Side-chain changes at the interface of an antibody Fv with MxaD

The starting design is an antibody Fv modelled against the strands and neighbouring loops of MxaD, a protein from Pseudomonadota. Every structure and binding effect described here is computed rather than measured.

Target sequence: MKPMLILTALLFASVSLAHGPTPQKVVETVEIAAPVDRVWNAVKDFGAIAQWNPALAKSESTGGNTTGEKRILHFPNGEQLTEELDAYDPAAHEYTYRLGKDNVKALPASSYSAVLKVKATETGSQIEWKSRLYRGDTGNFPPDELNDEAAVAAMQRFFRAGLDNLKKSLGPLE

Starting design: VH: QITLKESGPTLVKPTQTLTLTCTFSGFSLSSSGIYPSWIRQPPGKALEWLALILGNGSEINNPSLKSRLTVTKDTSKNQVVLTMTNMDPVDTATYYCARNDLVEGFQYWGQGTLVTVSS VL: DIQMTQSPSSLSTSVGDRVTITCRASQGIDNELAWYQQKPGKAPKLLIYENKPASSGVASRFSGSGSGTDFTFTISSLQPEDVATYFCQQDYTSSITFGQGTKLEIK

Folding the sequences together gives this model.
């Protein structure tokens, strides 16, 4: 059993390295000891994401929270991305957006869509931030910096930076 | 309002190449987060996904048809083009274009165009 | 590819009845599954995505549940306008696949 599993793993690793792009999934959550409306107020403005996500140097938009609104994300390395709002449901405390033009130097993903939702819990609120994405190099043999793992890790870091900061800023009051 | 419309020939002969165009309105194909897709349905049968095109221009094709399919986009015309070579009577189907959004599914479909392959 | 198997292939029941249609994936797909309604001569209409209504226009009698390999679509109280063929579809991978469909009729 164990010697066969080791041999099988080596054989499968060799065979599984060459395939076309598959969508990846990132889901991050945070529990915040604050009412749902207070948490939603912190994240509800599509264009204001840099106010709560320290992964960004700044963010800008034309304003509003309507389908088709665009936001420009400016990263500390000087690169930028544009994202477009697809759906905005303030009653459900939820919005959905997608990547505009890719820039793998800002984020090593070629495409993605995402949803951010806030819901009430018995002890406060939960934010769920979910994305589906493709790696930055969609060829069969992507370099390590543009492979599936690189895309997932970068999106996870981006989500965690914002969510962890929101927990600190919206947590217990003095 | 978002709309999709298929256009192209409705009758082709066996061995010919089919070219279908999908014209999009209400949004721009210049966005990377939109995945135009082609899906067909033979009369009375299940839907069969053919291909999609990623924002960077990469195409992903149904493996069983990969050698016969090409999908391209023209962002200046807001169009996506399907080319399918070596048509056969078994390829007779209604051809749909649709828009995929990975977190919202196929919300938008064209009305479809029936393509008949016969002598 | 991930095979999607629906059951039953057809169903005839009465207005007001609860309808249950199942879909099984040949391997785990998390919750990356959609349910479509298709009426004759029309394109499919997305009703349920990831077990949630696809839009606010989807009637509340339609629901979906399940994860992994086994999924259920439910119409809580069948209406005359629900006569259609219903399909499941996975997008867990880029090689998208559909179920063979369930034809729903009223007695």
């Amino acid at each position: 059993m164990k010697p066969m599993l080791i041999l099988t793993a080596l054989l499968f690793a060799s065979v599984s390295l060459a395939h076309g792009p598959t969508p990846q999934k990132v889901v991050e959550t945070v529990e915040i000891a604050a009412p749902v409306d207070r948490v939603w107020n912190a994240v509800k403005d599509f264009g204001a994401i840099a106010q709560w996500n320290p992964a960004l140097a700044k963010s800008e938009s034309t304003g509003g929270n309507t389908t088709g609104e665009k936001r420009i994300l400016h990263f500390p390395n000087g690169e930028q991305l544009t994202e477009e709002l697809d759906a905005y449901d303030p009653a459900a405390h939820e919005y959905t957006y997608r990547l505009g033009k890719d820039n793998v130097k800002a984020l090593p993903a070629s495409s993605y869509s995402a949803v951010l939702k806030v819901k009430a819990t018995e002890t406060g609120s939960q934010i769920e931030w979910k994305s589906r994405l493709y790696r930055g190099d969609t060829g069969n043999f992507p370099p390590d910096e543009l492979n599936d793992e690189a895309a997932v890790a970068a999106m996870q870091r981006f989500f965690r930076a914002g969510l962890d900061n929101l927990k600190k800023s919206l947590g217990p009051l003095e | 309002q978002i709309t999709l419309k298929e256009s192209g020939p409705t009758l082709v002969k066996p061995t010919q190449t089919l070219t279908l165009t999908c014209t999009f309105s209400g949004f721009s194909l210049s966005s990377s987060g939109i995945y135009p897709s082609w899906i067909r349905q033979p009369p009375g049968k299940a839907l069969e996904w053919l291909a999609l095109i990623l924002g960077n221009g990469s195409e992903i094709n149904n493996p069983s048809l990969k050698s016969r399919l090409t999908v391209t986009k023209d962002t200046s015309k807001n169009q996506v083009v399907l080319t399918m070579t070596n048509m056969d009577p078994v390829d007779t189907a209604t051809y749909y274009c649709a828009r995929n959004d990975l977190v919202e599914g196929f919300q938008y479909w064209g009305q479809g165009t029936l393509v008949t392959v016969s002598s | 590819d991930i095979q999607m198997t629906q059951s039953p292939s057809s169903l005839s029941t009465s207005v007001g009845d609860r309808v249950t249609i199942t879909c099984r994936a040949s391997q785990g797909i998390d919750n990356e599954l959609a349910w479509y309604q298709q009426k004759p001569g029309k394109a499919p209409k997305l009703l349920i995505y990831e077990n949630k209504p696809a839009s606010s226009g989807v009637a509340s009698r339609f629901s979906g549940s399940g994860s992994g390999t086994d999924f259920t679509f439910t119409i809580s109280s069948l209406q005359p306008e629900d006569v259609a063929t219903y399909f499941c579809q996975q997008d867990y991978t880029s090689s998208i696949t559909f179920g063979q469909g369930t034809k729903l009729e009223i007695k």

Binder residues carry H: (heavy chain) or L: (light chain), and target residues have no prefix. Numbering is sequential along each chain.

The first heavy-chain loop lies along R98 to D102, the second meets P21, Y134 and T138, and the third rests against S113 and R132, with H:D101 and H:E104 near D86. Acidic light-chain residues pair with K25, K130 and R132. Each mutant is compared with its parent, the best design so far.

The predicted effect of Y to V at position H:35 with V to P at position H:103 is neutral. The smaller H:V35 only grazes S111 and Y134, where the tyrosine packs, and proline gives up contact with S113, A114 and R132. New contacts from H:L54 and H:G55 to S111 may compensate. The parent stays.

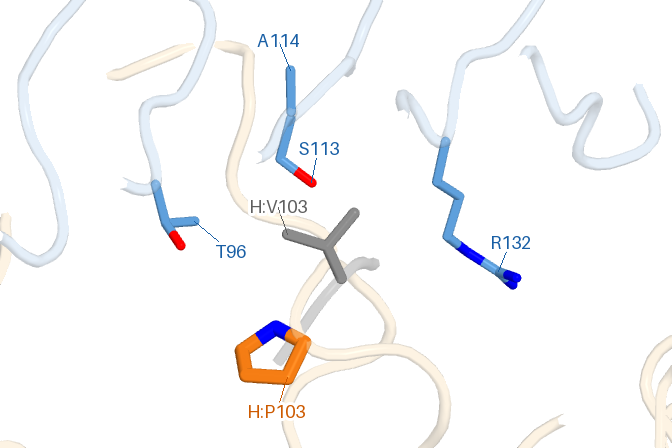
V to P at position H:103, with the old side chain gray, the new one orange, and target residues T96, S113, A114 and R132 blue. Throughout, dashed lines are the polar contacts of just the one model drawn; the text counts only contacts that most of the models share.

With E to S at position H:104, predicted binding rises above the parent's. Glutamate rests on T96 but holds its negative charge close to D86. Serine hardly reaches T96, so relief of repulsion probably outweighs the lost packing. This mutant becomes the parent.

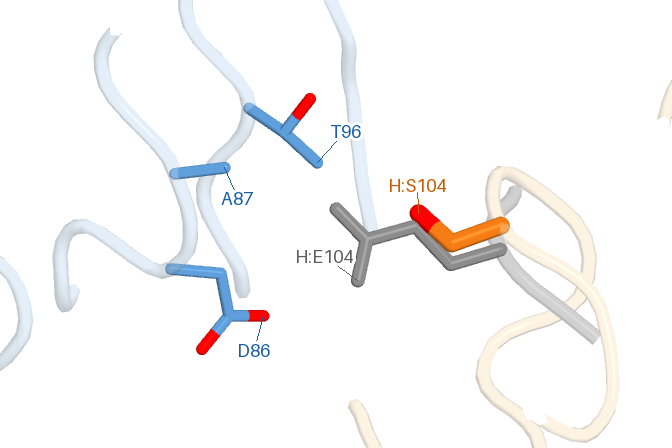
E to S at position H:104, with D86, A87 and T96.

What D to T at position H:101 does to predicted binding is improve it. Another carboxylate leaves the vicinity of D86, and threonine only brushes D86 and S113, again suggesting reduced repulsion. Nearby, H:V103 gains packing against V115. The change is carried forward.

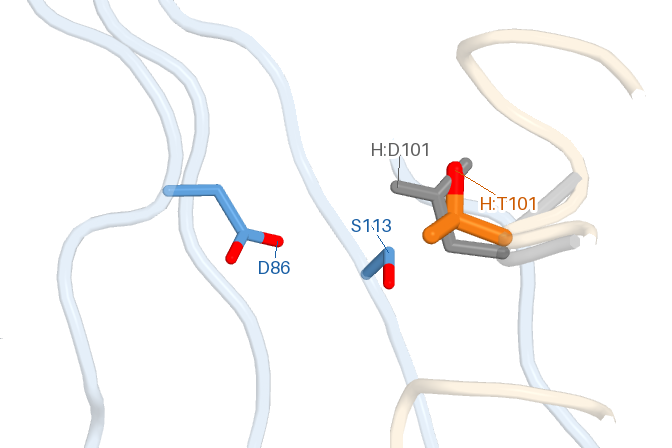
D to T at position H:101, with D86 and S113.

For E to Q at position L:32, the computed verdict is neutral. Salt bridges to K25, K130 and R132 give way to a hydrogen bond with K25 and packing against K25 and R132. The charge appears dispensable, perhaps because an amide is cheaper to remove from water. The parent stays.

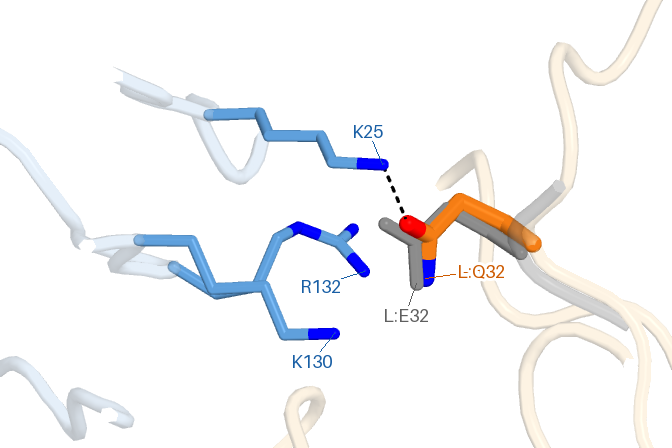
E to Q at position L:32, with K25, K130 and R132.

For the binder carrying I to L at position H:60, modelled association is on par with the parent's. Both hydrophobic isomers lie against P21 and Y134, which seem indifferent to where the side chain branches. Isoleucine is retained.

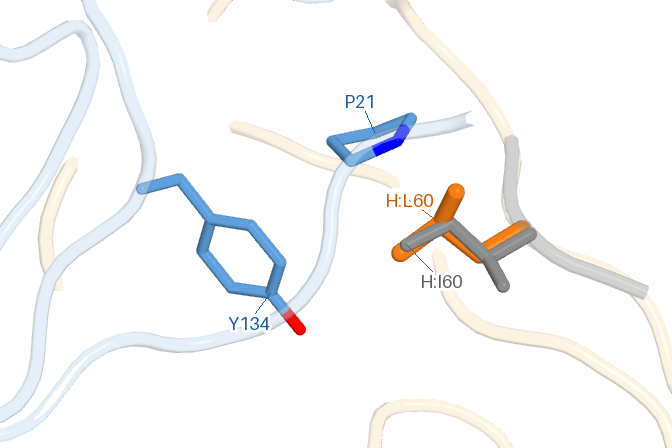
I to L at position H:60, with P21 and Y134.

Against the parent, L to P at position H:54 is predicted to give a poorer binder. Leucine lies against Y134 and T138, whereas proline merely skims S111, and the hydrogen bond from H:S58 to T138 disappears. Lost packing is a likely cause, possibly compounded by proline's constrained backbone. The change is dropped.

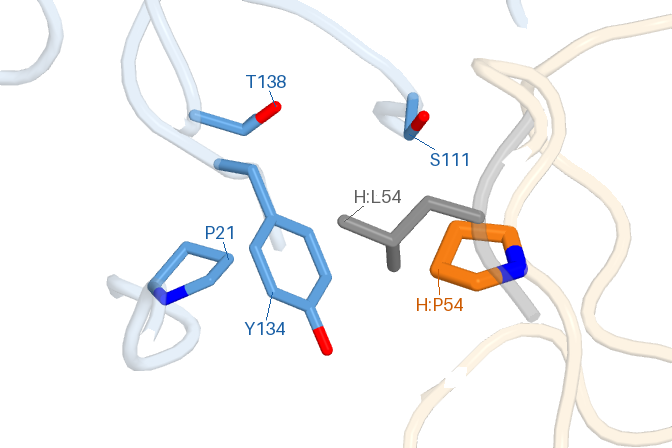
L to P at position H:54, with P21, S111, Y134 and T138.

The effect of T to R at position H:101 is a large reduction in predicted binding. Although an opposite charge might seem suited to D86, arginine finds no lasting partner and loses threonine's light contacts. Hydrogen bonds from H:G33 to S113 and H:Y35 to the S111 side chain also go, while other contacts form. Its bulk may force the binder to sit differently. Threonine stays.

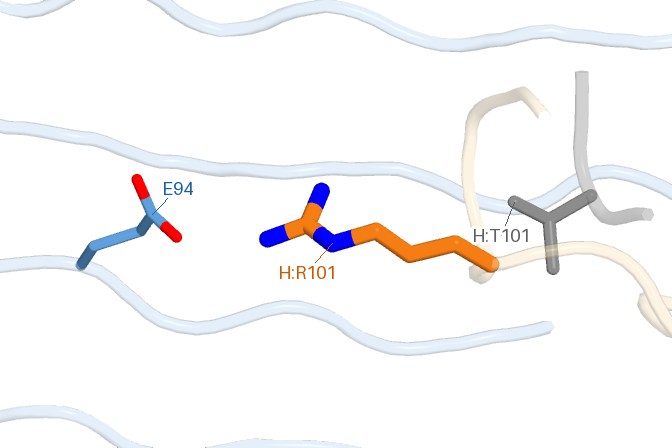
T to R at position H:101, with E94 and the old binder laid onto the new pose.

With S to T at position H:32, predicted binding is flat. Threonine preserves the hydroxyl and the main-chain hydrogen bonds with L99 and G100, and also bonds to the S110 backbone. The extra methyl group seems tolerated without benefit, and the parent stands.

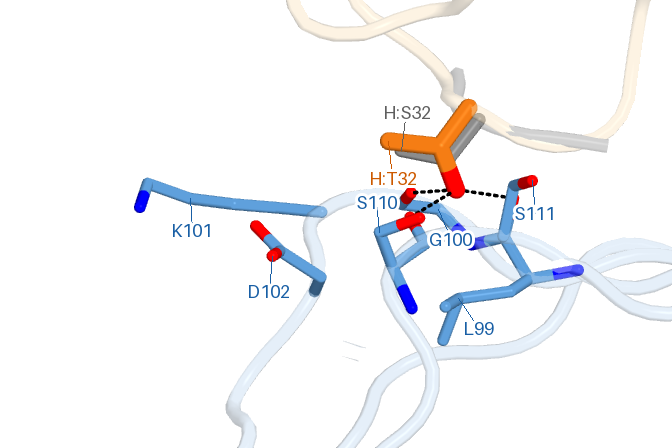
S to T at position H:32, with L99, G100, S110 and S111.

What T to N at position H:101 and S to I at position L:94 do together is reduce predicted binding. Asparagine sits more closely against S113 than threonine does, while isoleucine trades serine's hydrogen bond to Y134 for packing against G20 and P21. The lost bond may matter, but neither change is tested alone. Both are dropped.

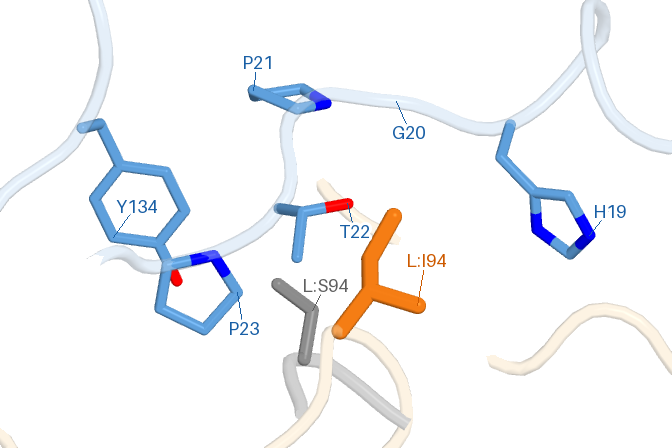
S to I at position L:94, with G20, P21 and Y134.

For G to Q at position H:33, the computed verdict is a loss. Glutamine reaches G100, S110 and S111, but glycine's main-chain pairing with L99 disappears, as does that of H:S32 with L99 and G100. In this setting, the new side-chain contacts apparently fail to repay the rearranged backbone bonds. Glycine stays.

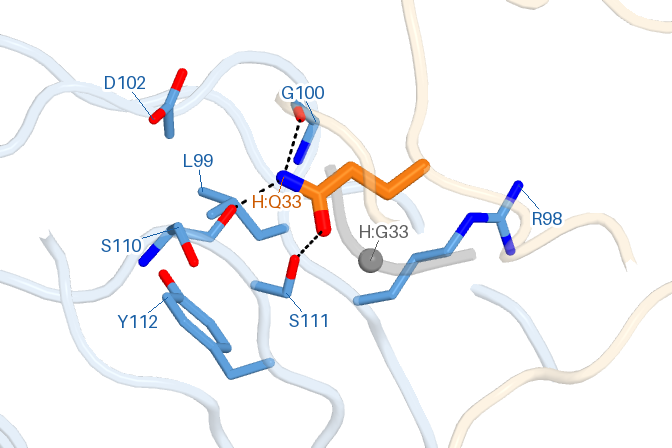
G to Q at position H:33, with R98, L99, G100 and S111 and the old binder laid onto the new pose.

For the binder carrying G to Q at position H:33 with I to N at position H:60, modelled association matches the parent's. H:S32 again loses its main-chain pairing, but H:Q33 now keeps the backbone bond to L99. H:N60 replaces packing against P21 and Y134 with a hydrogen bond to the P21 backbone. Asparagine thus appears to offset the glutamine's cost, though its effect alone is unknown. Neither change is kept.

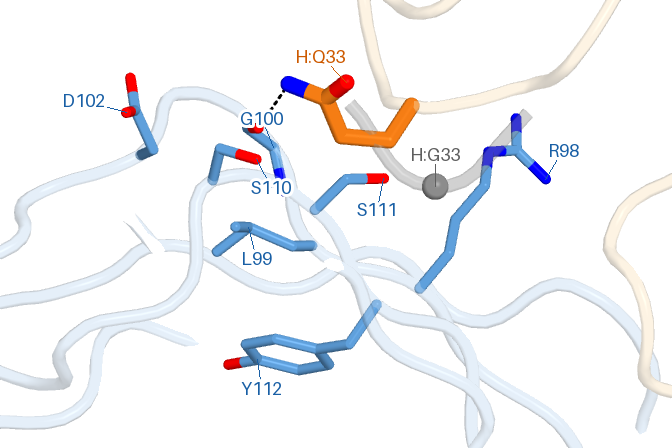
G to Q at position H:33, with R98, L99, G100 and S111.

Against the parent, N to D at position H:56 is predicted to leave binding unchanged. The two side chains are similar in size and each hydrogen-bonds to T138, a contact that needs no charge. Asparagine is retained.

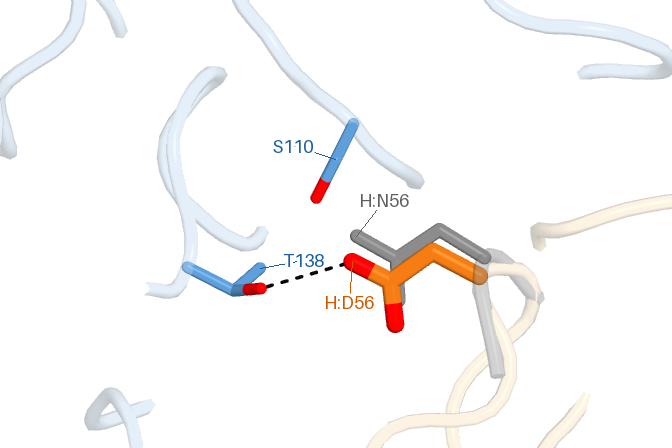
N to D at position H:56, with S110 and T138.

The predicted effect of Y to Q at position H:35 with E to Q at position L:32 is an improvement. H:Q35 gives up the ring's contacts with S111 and Y134 and hydrogen-bonds to the S111 backbone. L:Q32 again exchanges salt bridges for a hydrogen bond to K25. Some first-loop contacts are lost, but H:L102 gains a backbone bond to S113 and packing against L133. Since the light-chain change alone is neutral on this parent, the gain probably depends on H:Q35, by itself or in combination. Both are carried forward.

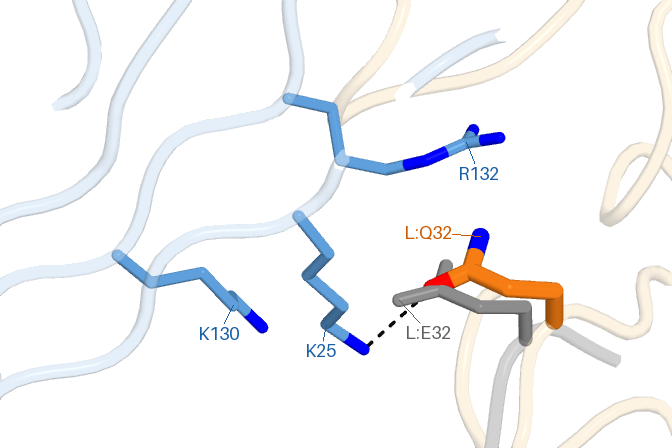
E to Q at position L:32, with K25, K130 and R132.

With S to T at position H:31 and Y to E at position L:49, predicted binding falls. Threonine keeps the hydrogen bond to R98 but loses that to the L99 backbone. In the framework, tyrosine's bond to R132 goes, and the shorter glutamate makes no stable contact despite its complementary charge. Either loss could be responsible, and the parent stays.

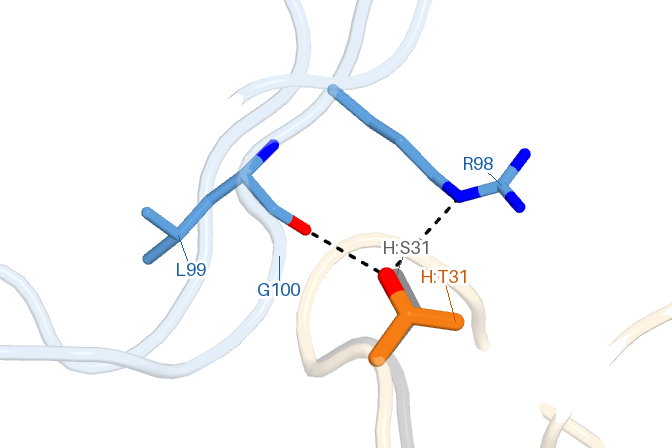
S to T at position H:31, with R98, L99 and G100.

What L to Q at position H:54 does to predicted binding is reduce it. Leucine's packing against Y134 and T138 dwindles to glancing contact, and H:L102 and H:V103 lose their backbone bonds to S113. Together with the proline result, this suggests that the site prefers a nonpolar side chain with leucine's reach. The change is dropped.

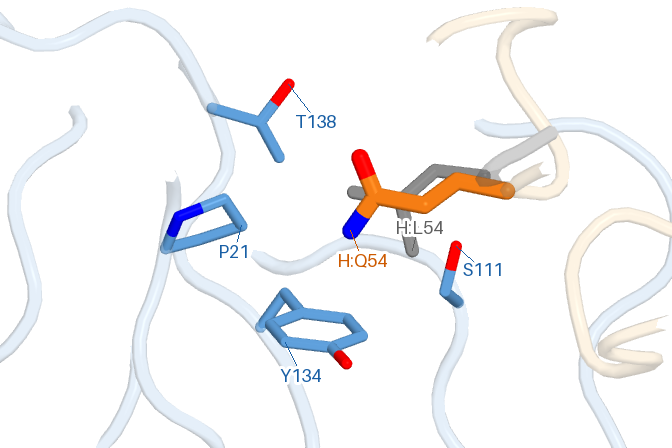
L to Q at position H:54, with P21, S111, Y134 and T138.

The best design combines E to S at position H:104, D to T at position H:101, Y to Q at position H:35 and E to Q at position L:32. It is predicted to bind far better than the starting design, and its interface is modelled with confidence.

Final design: VH: QITLKESGPTLVKPTQTLTLTCTFSGFSLSSSGIQPSWIRQPPGKALEWLALILGNGSEINNPSLKSRLTVTKDTSKNQVVLTMTNMDPVDTATYYCARNTLVSGFQYWGQGTLVTVSS VL: DIQMTQSPSSLSTSVGDRVTITCRASQGIDNQLAWYQQKPGKAPKLLIYENKPASSGVASRFSGSGSGTDFTFTISSLQPEDVATYFCQQDYTSSITFGQGTKLEIK

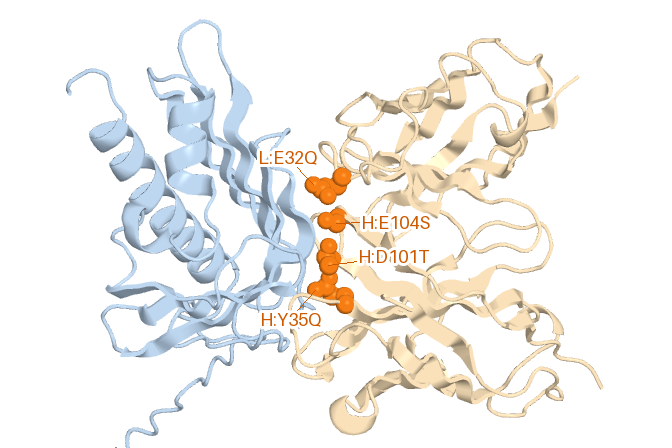
The final complex, with the target pale blue, the binder pale orange and side chains that differ from the start as orange spheres.

Against MxaD, the predictions favor an interface with a nonpolar centre: H:L54 against Y134 and T138, and H:L102 and H:V103 across S113 to V115 and R132 to Y134. Around it, small residues at H:31 to H:33 hydrogen-bond along R98 to D102, and polar residues at H:56 and H:58 engage T138. Glutamine at H:35, bonded to the S111 backbone, is favored alongside glutamine at L:32. The light chain meets K130 and R132 through L:E50, L:D91 and L:Y49, while L:32 needs no charge and H:60 accepts either isoleucine or leucine.

Near D86, the predictions favor small, uncharged side chains, threonine at H:101 and serine at H:104. They disfavor acids at either position, arginine at H:101, proline or glutamine at H:54, and glutamine at H:33 without a compensating change.